# Minibinder mutations against a DUF4376 domain-containing protein

The target is a DUF4376 domain-containing protein from Sphingomonadaceae.

Target sequence: MTTTAQSIYDEAPLGAHIRFTDWTPRPPERFKRKLSAWKDRNSSGQLTQRSPAGTGSFPCPATFTLHEGDYGNDGIVVLSVSRVFAVTDQRGFEVTSVPPPGAALVVQAWDDHRELLHVAVDHTTAEAWLEQHGYHRAHVEIVGEAEIATKAA

Starting binder sequence: QKYYDFEVYVPDDGGTVYKLRLKGPPEYLKETAEKIFAKLSPTIRRKAKKLAEEVIKEIKKEQ

This is the structural model for those sequences.
């Protein structure tokens, strides 16, 4: 079920897998350049970040970021490709899956920065991942349990 | 042990911005960069070209 960019920003959880379309038909395979360009406009990714609207001299819309893929060798990420969408983007968006309760989100956060780095099946796996990669200011949030931990703080 | 960790934002014609992050040890990046960039779509490859050139230049300076 397709929705708007604003609805993704407002409602989708971090770690959701999201598909997007510009409503145009897929070109025939023989038009390789057109097909490649079409796939750039019609693809999918995982929601990793939101940024609120800017309010300075040049107001900017709120945005969200979809991680589209990593390119590298087994467990060593060389190039990470993400795409930043304004909430005013006119494409259609569809949430195709969300992290289930009990999944563990590795989140990097400071000040107003908040970014999903990884989704693991459980807390133990997430902690091992974080230890292996050594990110600063990262912590683990459990889907369905992060609310309780945050209130206790 | 040295890791390169570069991040750039590259606008596209469609009103979105690509966020490209290149990370890894210099030996791995040097061996695999061309193969990785060849697998990217033409749009992403053009936008990553400057990033790739800068990373390769930094690796060569340490030789």
């Amino acid at each position: 079920m397709t929705t708007t960019a604003q609805s993704i920003y407002d409602e989708a959880p971090l770690g959701a897998h999201i598909r997007f379309t510009d409503w145009t038909p897929r070109p025939p395979e023989r038009f390789k350049r057109k097909l490649s360009a079409w796939k750039d406009r019609n693809s999918s990714g995982q929601l990793t970040q939101r940024s609120p609207a800017g309010t300075g001299s040049f107001p900017c819309p709120a945005t969200f970021t979809l991680h589209e893929g990593d390119y590298g060798n087994d467990g060593i990420v060389v190039l990470s490709v993400s795409r930043v969408f304004a909430v005013t983007d006119q494409r259609g968006f569809e949430v195709t899956s969300v992290p289930p309760p009990g999944a563990a989100l590795v989140v990097q956060a400071w000040d107003d920065h908040r970014e999903l780095l990884h989704v693991a099946v459980d807390h133990t796996t997430a902690e091992a991942w974080l230890e292996q990669h050594g990110y600063h200011r990262a912590h683990v949030e459990i889907v369905g349990e992060a609310e309780i931990a945050t209130k206790a703080a | 042990q040295k890791y390169y960790d570069f991040e750039v934002y590259v606008p596209d014609d469609g009103g979105t911005v690509y966020k490209l992050r290149l990370k890894g040890p210099p030996e791995y990046l040097k061996e695999t960069a061309e193969k990785i960039f060849a697998k990217l779509s033409p749009t992403i490859r053009r936008k990553a070209k400057k990033l790739a050139e800068e990373v390769i230049k930094e690796i060569k300076k340490e030789q």

All structures and binding effects described here come from computational prediction, and none has been measured.

## 1. Position 43

Mutating binder threonine 43 to asparagine is predicted to strengthen binding. In the binder's second helix, Thr43 hydrogen bonds to target Asp40, whereas Asn43 only brushes it. Elsewhere, binder Tyr9 comes to rest against target Val84. That hydrophobic contact may help, though its link to the mutation is unclear. This mutant replaces the starting design as the reference.

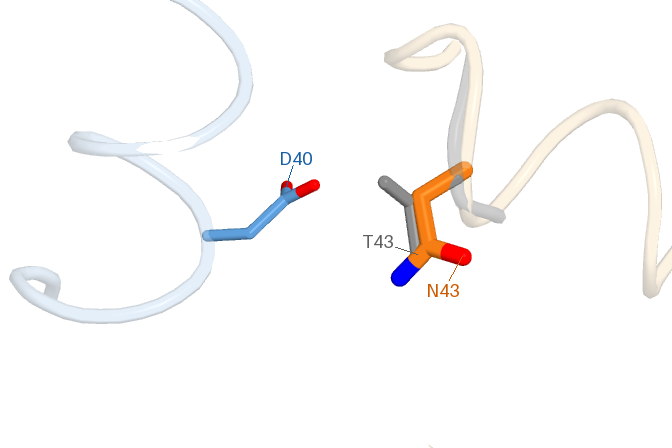
Threonine 43 to asparagine, with the old side chain in gray, the new one in orange and target Asp40 in blue. Throughout, dashed lines are the polar contacts of just the one model drawn; the text counts only contacts that most of the models share.

## 2. Positions 16 and 23

With binder threonine 16 to aspartate and lysine 23 to arginine, predicted binding is about the same. Both lie in the second strand, which pairs with a target strand. Asp16 trades threonine's hydrogen bond to target Arg83 and contact with Phe85 for salt bridges to Arg83 and Arg91, but sits near the like-charged Asp89. Arg23 keeps its backbone bond to target Val78 and also reaches Tyr135 and the backbone of His133.

Repulsion may offset these gains, as may the loss of binder Tyr18's contact with target Val81 and binder Ser41's bond to target Asp40. The reference stays.

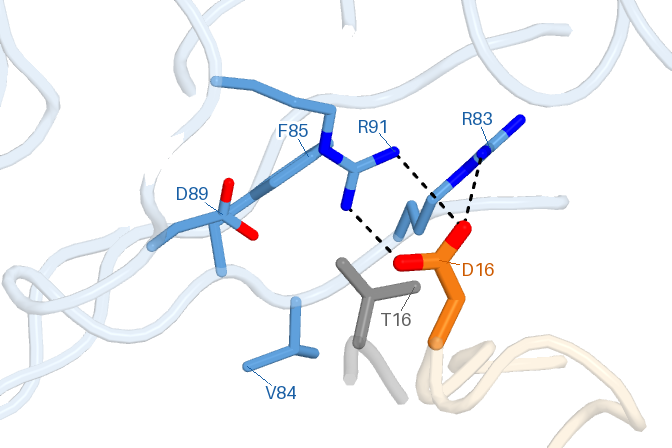
Threonine 16 to aspartate, with target Arg83, Phe85, Asp89 and Arg91.

## 3. Position 17

Binder valine 17 to asparagine is strongly disfavored by the calculation. The backbone hydrogen bond to target Val84 survives, but binder Thr16 no longer lies against target Arg83, and binder Lys19 loses its salt bridge to target Glu115. Valine's branched side chain suits a β-strand much better than asparagine does, so the mutation may unsettle the pairing strand. It is not kept.

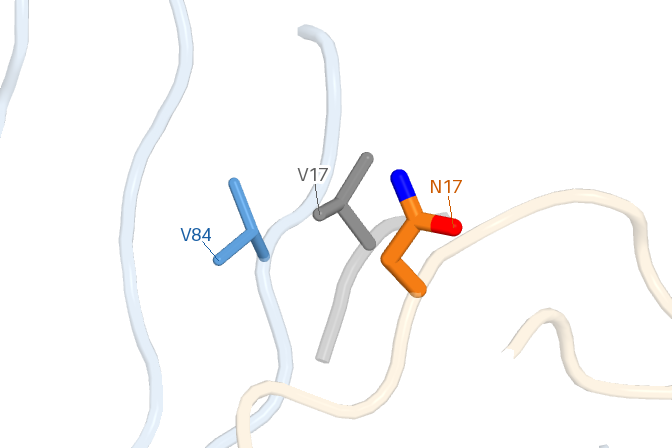
Valine 17 to asparagine, with target Val84.

## 4. Positions 17, 19 and 41

Predicted binding is much weaker with binder valine 17 to glutamate, lysine 19 to asparagine and serine 41 to arginine. Both strand positions keep their backbone bonds. However, the short, neutral Asn19 lacks lysine's hydrogen bond to target Gln49 and salt bridge to Glu115. In the loop between the binder's helices, Arg41 forms salt bridges with target Asp40 and Glu68 but approaches the positive Arg83. Any of the mutations could contribute, and all are dropped.

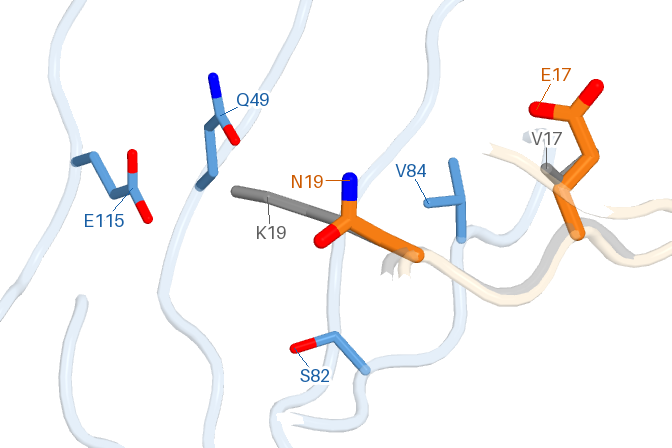
Lysine 19 to asparagine and valine 17 to glutamate, with target Gln49, Ser82, Val84 and Glu115.

## 5. Positions 16 and 25

Combining binder threonine 16 to aspartate with proline 25 to threonine leaves predicted binding essentially unchanged. Asp16 again pairs with target Arg83 and Arg91 at the price of sitting near Asp89. Loop position 25 makes no lasting target contact with either side chain. As in mutant 2, added salt bridges in this mixed-charge patch bring no net gain, and the reference stands.

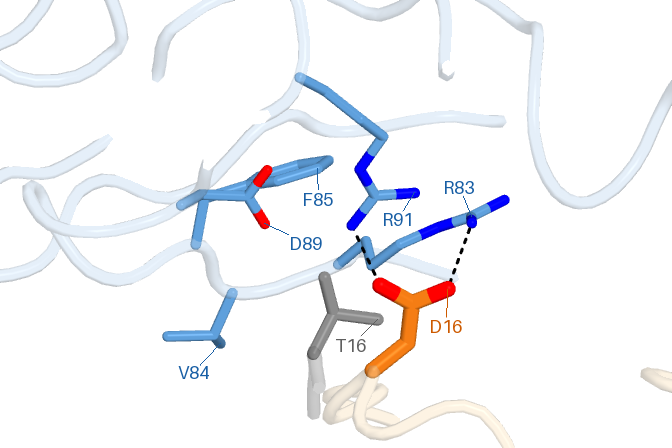
Threonine 16 to aspartate, with target Arg83, Asp89 and Arg91.

## 6. Positions 9 and 20

Binder tyrosine 9 to arginine and leucine 20 to glutamate are together predicted to weaken binding greatly. In the reference, these strand residues cover target Val84 and Val81, respectively. The mutant cannot be placed reliably on the target, so its contacts are unknown. Charges facing nonpolar valines are a plausible cause, since they would shed water without finding a partner. Neither mutation is retained.

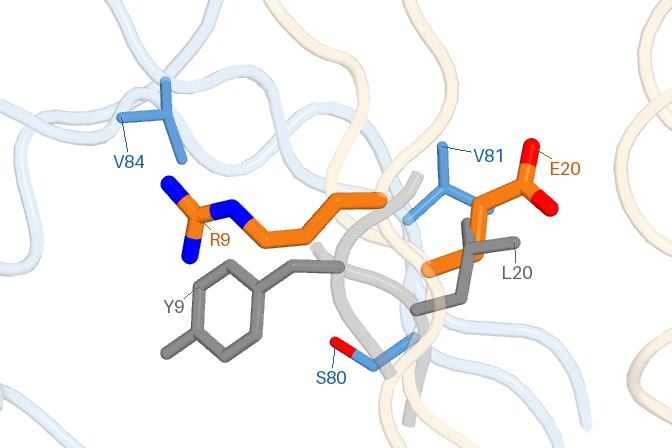
Tyrosine 9 to arginine and leucine 20 to glutamate, with target Val81 and Val84.

## 7. Positions 16 and 42

The calculation strongly disfavors binder threonine 16 to tryptophan with proline 42 to serine. Trp16 lies against target Phe85 but gives up the hydrogen bond and packing with Arg83. Ser42 loses proline's faint contact with target Ser36. Threonine and aspartate at position 16 both engage Arg83, so losing it may matter, although removing proline near the start of the second helix could also contribute. The reference is unchanged.

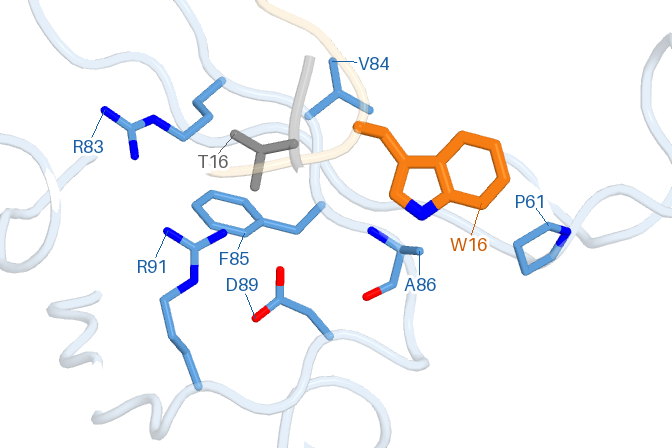
Threonine 16 to tryptophan, with target Arg83 and Phe85.

## 8. Positions 9 and 28

Binder tyrosine 9 to phenylalanine plus tyrosine 28 to tryptophan gives weaker predicted binding. Phe9 still covers target Val84. In the first helix, Tyr28 hydrogen bonds to the backbone of target Asn73 and rests against Ile76 and Val78, while Trp28 keeps only the Ile76 contact. This points to position 28, where a hydroxyl-bearing ring seems to fit well, but the mutations are not tested separately. Both are discarded.

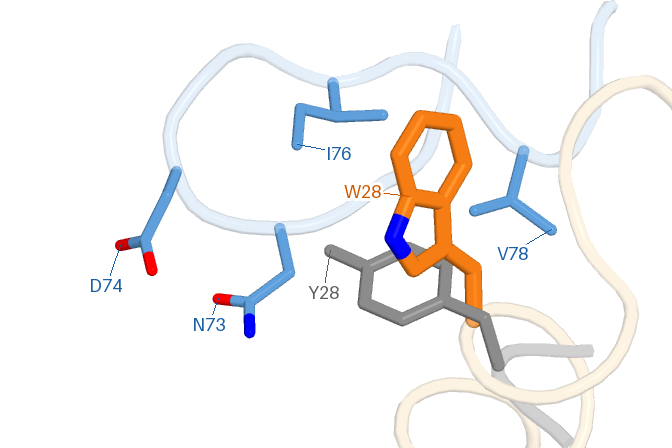
Tyrosine 28 to tryptophan, with target Asn73, Ile76 and Val78.

## 9. Positions 16, 23 and 33

Predicted binding is stronger with binder threonine 16 to aspartate, lysine 23 to arginine and alanine 33 to isoleucine. Asp16 and Arg23 make the same contacts as in mutant 2. The only sequence difference from that mutant is Ile33, so it appears to tip the balance, despite having no persistent target contact.

The larger side chain may improve packing between the binder's first helix and its sheet. Contacts do appear elsewhere: binder Arg21 forms a salt bridge with target Glu115, binder Leu22 meets target Val78, and binder Lys39 bonds to the backbone of target Gly72. All three mutations enter the reference.

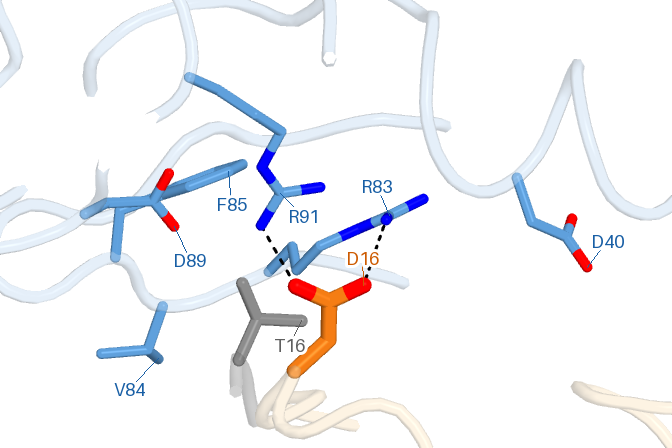
Threonine 16 to aspartate, with target Arg83, Asp89 and Arg91.

## 10. Positions 20 and 35

Changing binder leucine 20 to glutamine and lysine 35 to arginine is predicted to weaken binding. Leu20 sits against target Val81, whereas polar Gln20 only grazes it and Ser80. Position 35 remains in marginal contact with target Asn73. Binder Ile44 also loses target Val81, and binder Leu29 loses target Val78. Thinner hydrophobic cover of the target strand is a likely explanation, consistent with mutant 6. The reference stays.

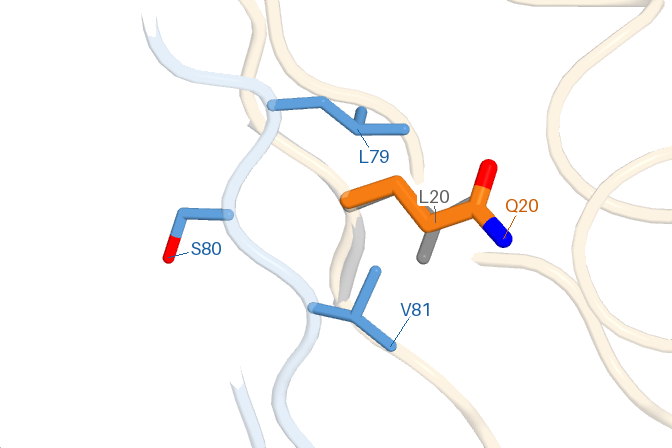
Leucine 20 to glutamine, with target Ser80 and Val81.

## 11. Position 17

On the current reference, binder valine 17 to asparagine weakens predicted binding. Here Val17 both bonds to the backbone of target Val84 and nestles against that residue, and Asn17 keeps only the bond. Together with mutant 3, this suggests that valine offers both a strand-friendly shape and a nonpolar surface. Val17 remains.

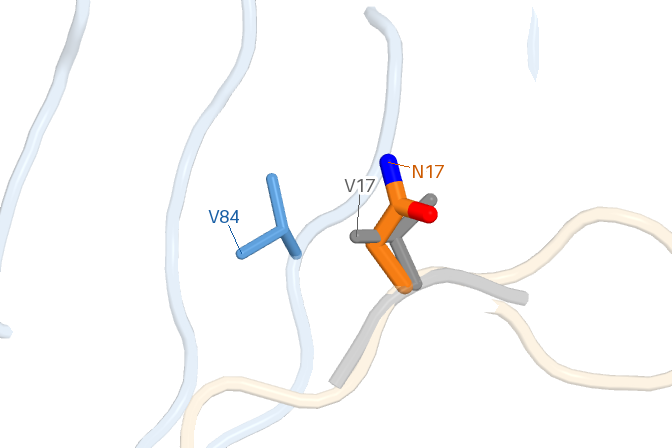
Valine 17 to asparagine, with target Val84.

## 12. Positions 35 and 61

Binder lysine 35 to proline with lysine 61 to alanine is favored by the calculation. Pro35 loses lysine's fleeting contact with target Asn73, and position 61, near the end of the second helix, has no regular target partner before or after. Binder Lys39 also loses its bond to target Gly72. The contacts do not explain the gain, and proline usually strains a helix. The mutant becomes the reference.

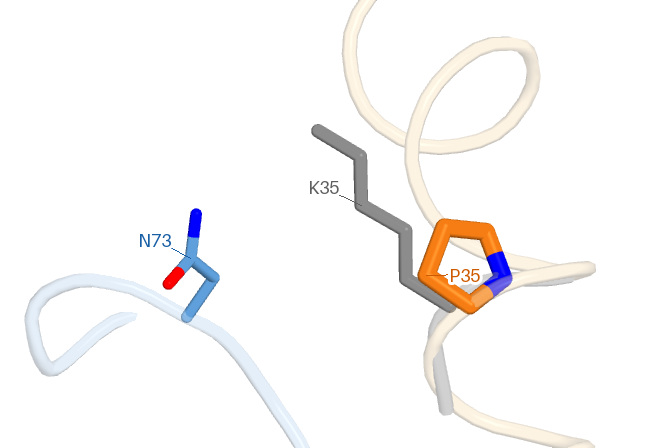
Lysine 35 to proline, with target Asn73.

## 13. Positions 5, 17 and 31

Binder aspartate 5 to glutamate, valine 17 to asparagine and glutamate 31 to lysine together weaken predicted binding. The longer Glu5, in the first strand, just reaches target Tyr135. Helix position 31 stays off the interface, and Asn17 retains the backbone bond to target Val84. Asn17 is the leading suspect because it is disfavored alone in mutants 3 and 11. None is carried forward.

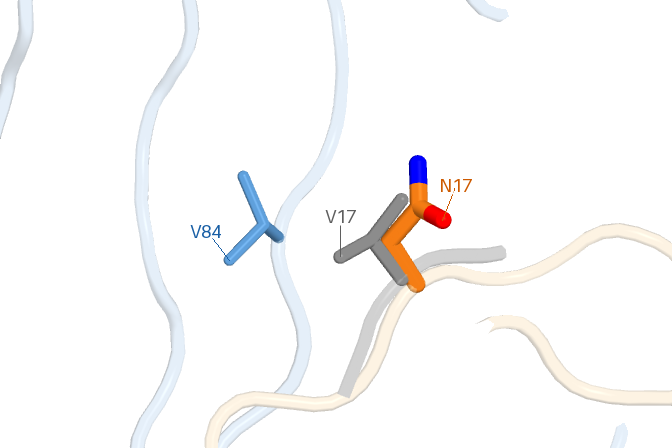
Valine 17 to asparagine, with target Val84.

## 14. Positions 12 and 26

The calculation is roughly indifferent to binder aspartate 12 to alanine with proline 26 to leucine. Neither original residue has a stable target contact in the reference, and Ala12 only skims target Asp40 and Arg83. Binder Asp13 gains a backbone bond to target Asp40, though their charges repel. Meanwhile, binder Tyr18 loses its bond to target Arg83 and binder Tyr9 leaves target Val84. These shifts may cancel, and the reference is retained.

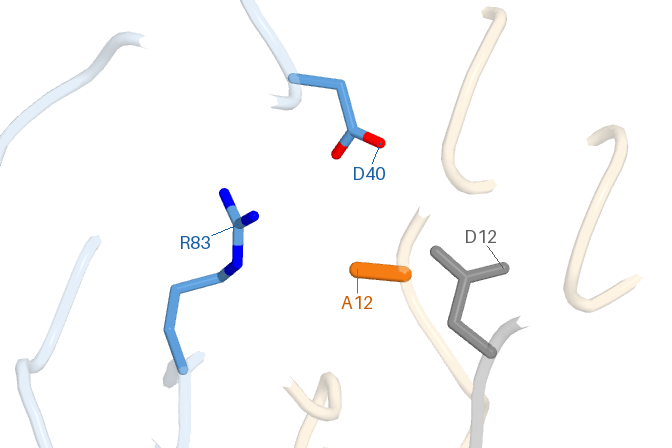
Aspartate 12 to alanine, with target Asp40 and Arg83.

## 15. Positions 5 and 22

Predicted binding is weaker for binder aspartate 5 to glutamate with leucine 22 to valine. Glu5 again brushes target Tyr135. In the pairing strand, Leu22 lies against target Val78 and Leu79, which the smaller valine hardly reaches. Lost hydrophobic bulk may be responsible, but Glu5 also appears in the disfavored mutant 13 and cannot be ruled out. Both mutations are dropped.

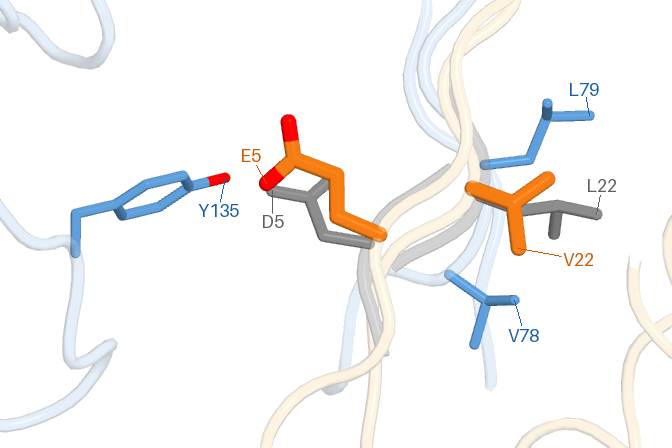
Leucine 22 to valine and aspartate 5 to glutamate, with target Val78, Leu79 and Tyr135.

## 16. Positions 22 and 23

Binder leucine 22 to tyrosine and arginine 23 to glutamine are predicted to weaken binding sharply. Tyr22 keeps target Val78 but loses Leu79. Gln23 hydrogen bonds to target Tyr135, replacing arginine's packing there and its bond to the His133 backbone. Binder Tyr28, Leu29 and Ile44 also lose target contacts, which hints that the bulky ring displaces the helices, though glutamine may share the cost. The reference stands.

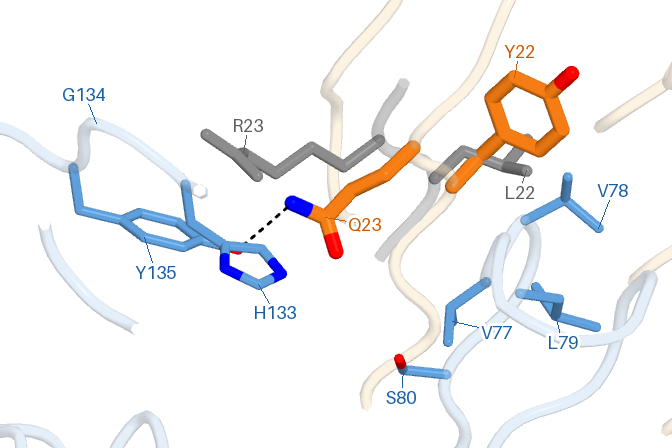
Arginine 23 to glutamine and leucine 22 to tyrosine, with target Val78, Leu79, His133 and Tyr135.

## 17. Positions 3 and 22

Binder tyrosine 3 to isoleucine with leucine 22 to isoleucine strengthens predicted binding. Ile3, near the N-terminus, loses tyrosine's slight contact with target Gln132 and His133. Ile22 meets target Val78 and Leu79 more lightly than leucine does, so direct contacts do not explain the gain. Val22 is similarly loose yet belongs to a disfavored mutant. Isoleucine may combine leucine's bulk with a strand-favoring shape, but Ile3 could equally be responsible. Both mutations are kept.

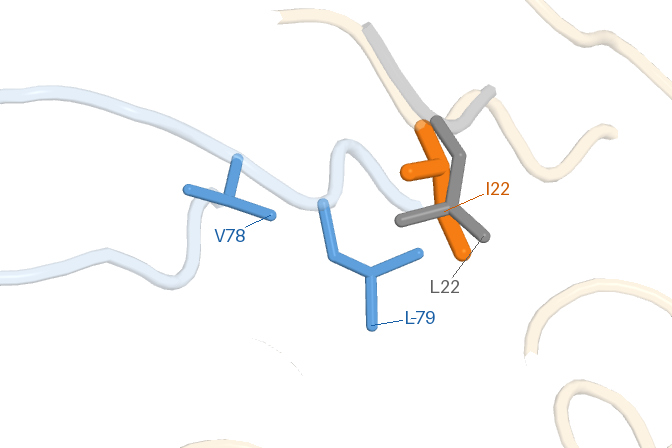
Leucine 22 to isoleucine, with target Val78 and Leu79.

## Final design

Mutant 17 is the best design overall, with a confidently modelled interface and much stronger predicted binding than the start. It carries Ile3, Asp16, Ile22, Arg23, Ile33, Pro35, Asn43 and Ala61.

Final binder sequence: QKIYDFEVYVPDDGGDVYKLRIRGPPEYLKETIEPIFAKLSPNIRRKAKKLAEEVIKEIKAEQ

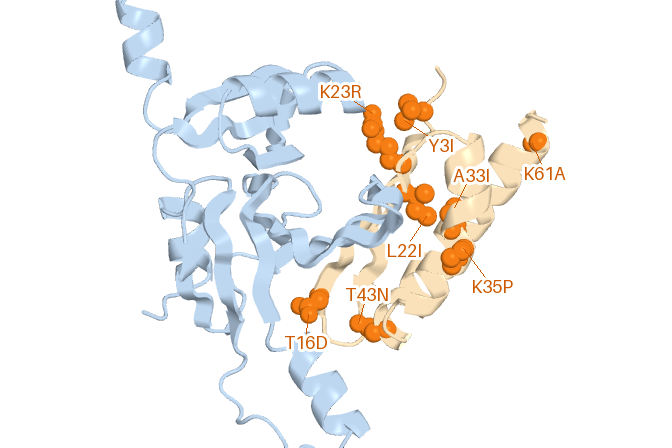
The final complex, with the target in pale blue, the binder in pale orange and side chains that differ from the start as orange spheres.

## What the predictions favor

The predictions favor a binder strand whose residues 17, 19, 21 and 23 pair through the backbone with target Val84, Ser82, Ser80 and Val78. Valine at binder position 17 is the best-supported side chain, and asparagine there is consistently disfavored.

Most other preferences are inferred from combined mutations. The target's nonpolar surface suits hydrophobic cover: binder Leu20 and Ile44 on Val81, Tyr9 on Val84, Leu29 and Ile36 on Val78, and Leu40 on Tyr71 and Leu79. Binder position 22 suits leucine or isoleucine, and Tyr28 combines packing with a bond to the target's Asn73 backbone. Isoleucine at binder position 33 seems to help indirectly.

Polar contacts flank this surface. The favored design has long basic side chains, with Lys19 and Arg21 at target Glu115 and Arg23 at target His133 and Tyr135. Binder Tyr18 and a small polar or acidic residue at 16 engage target Arg83, although extra salt bridges there bring no clear gain.

The calculations argue against polar or charged residues at binder positions 17 and 20 and, less conclusively, against arginine at 9, asparagine at 19, valine or tyrosine at 22, and tryptophan at 16 or 28.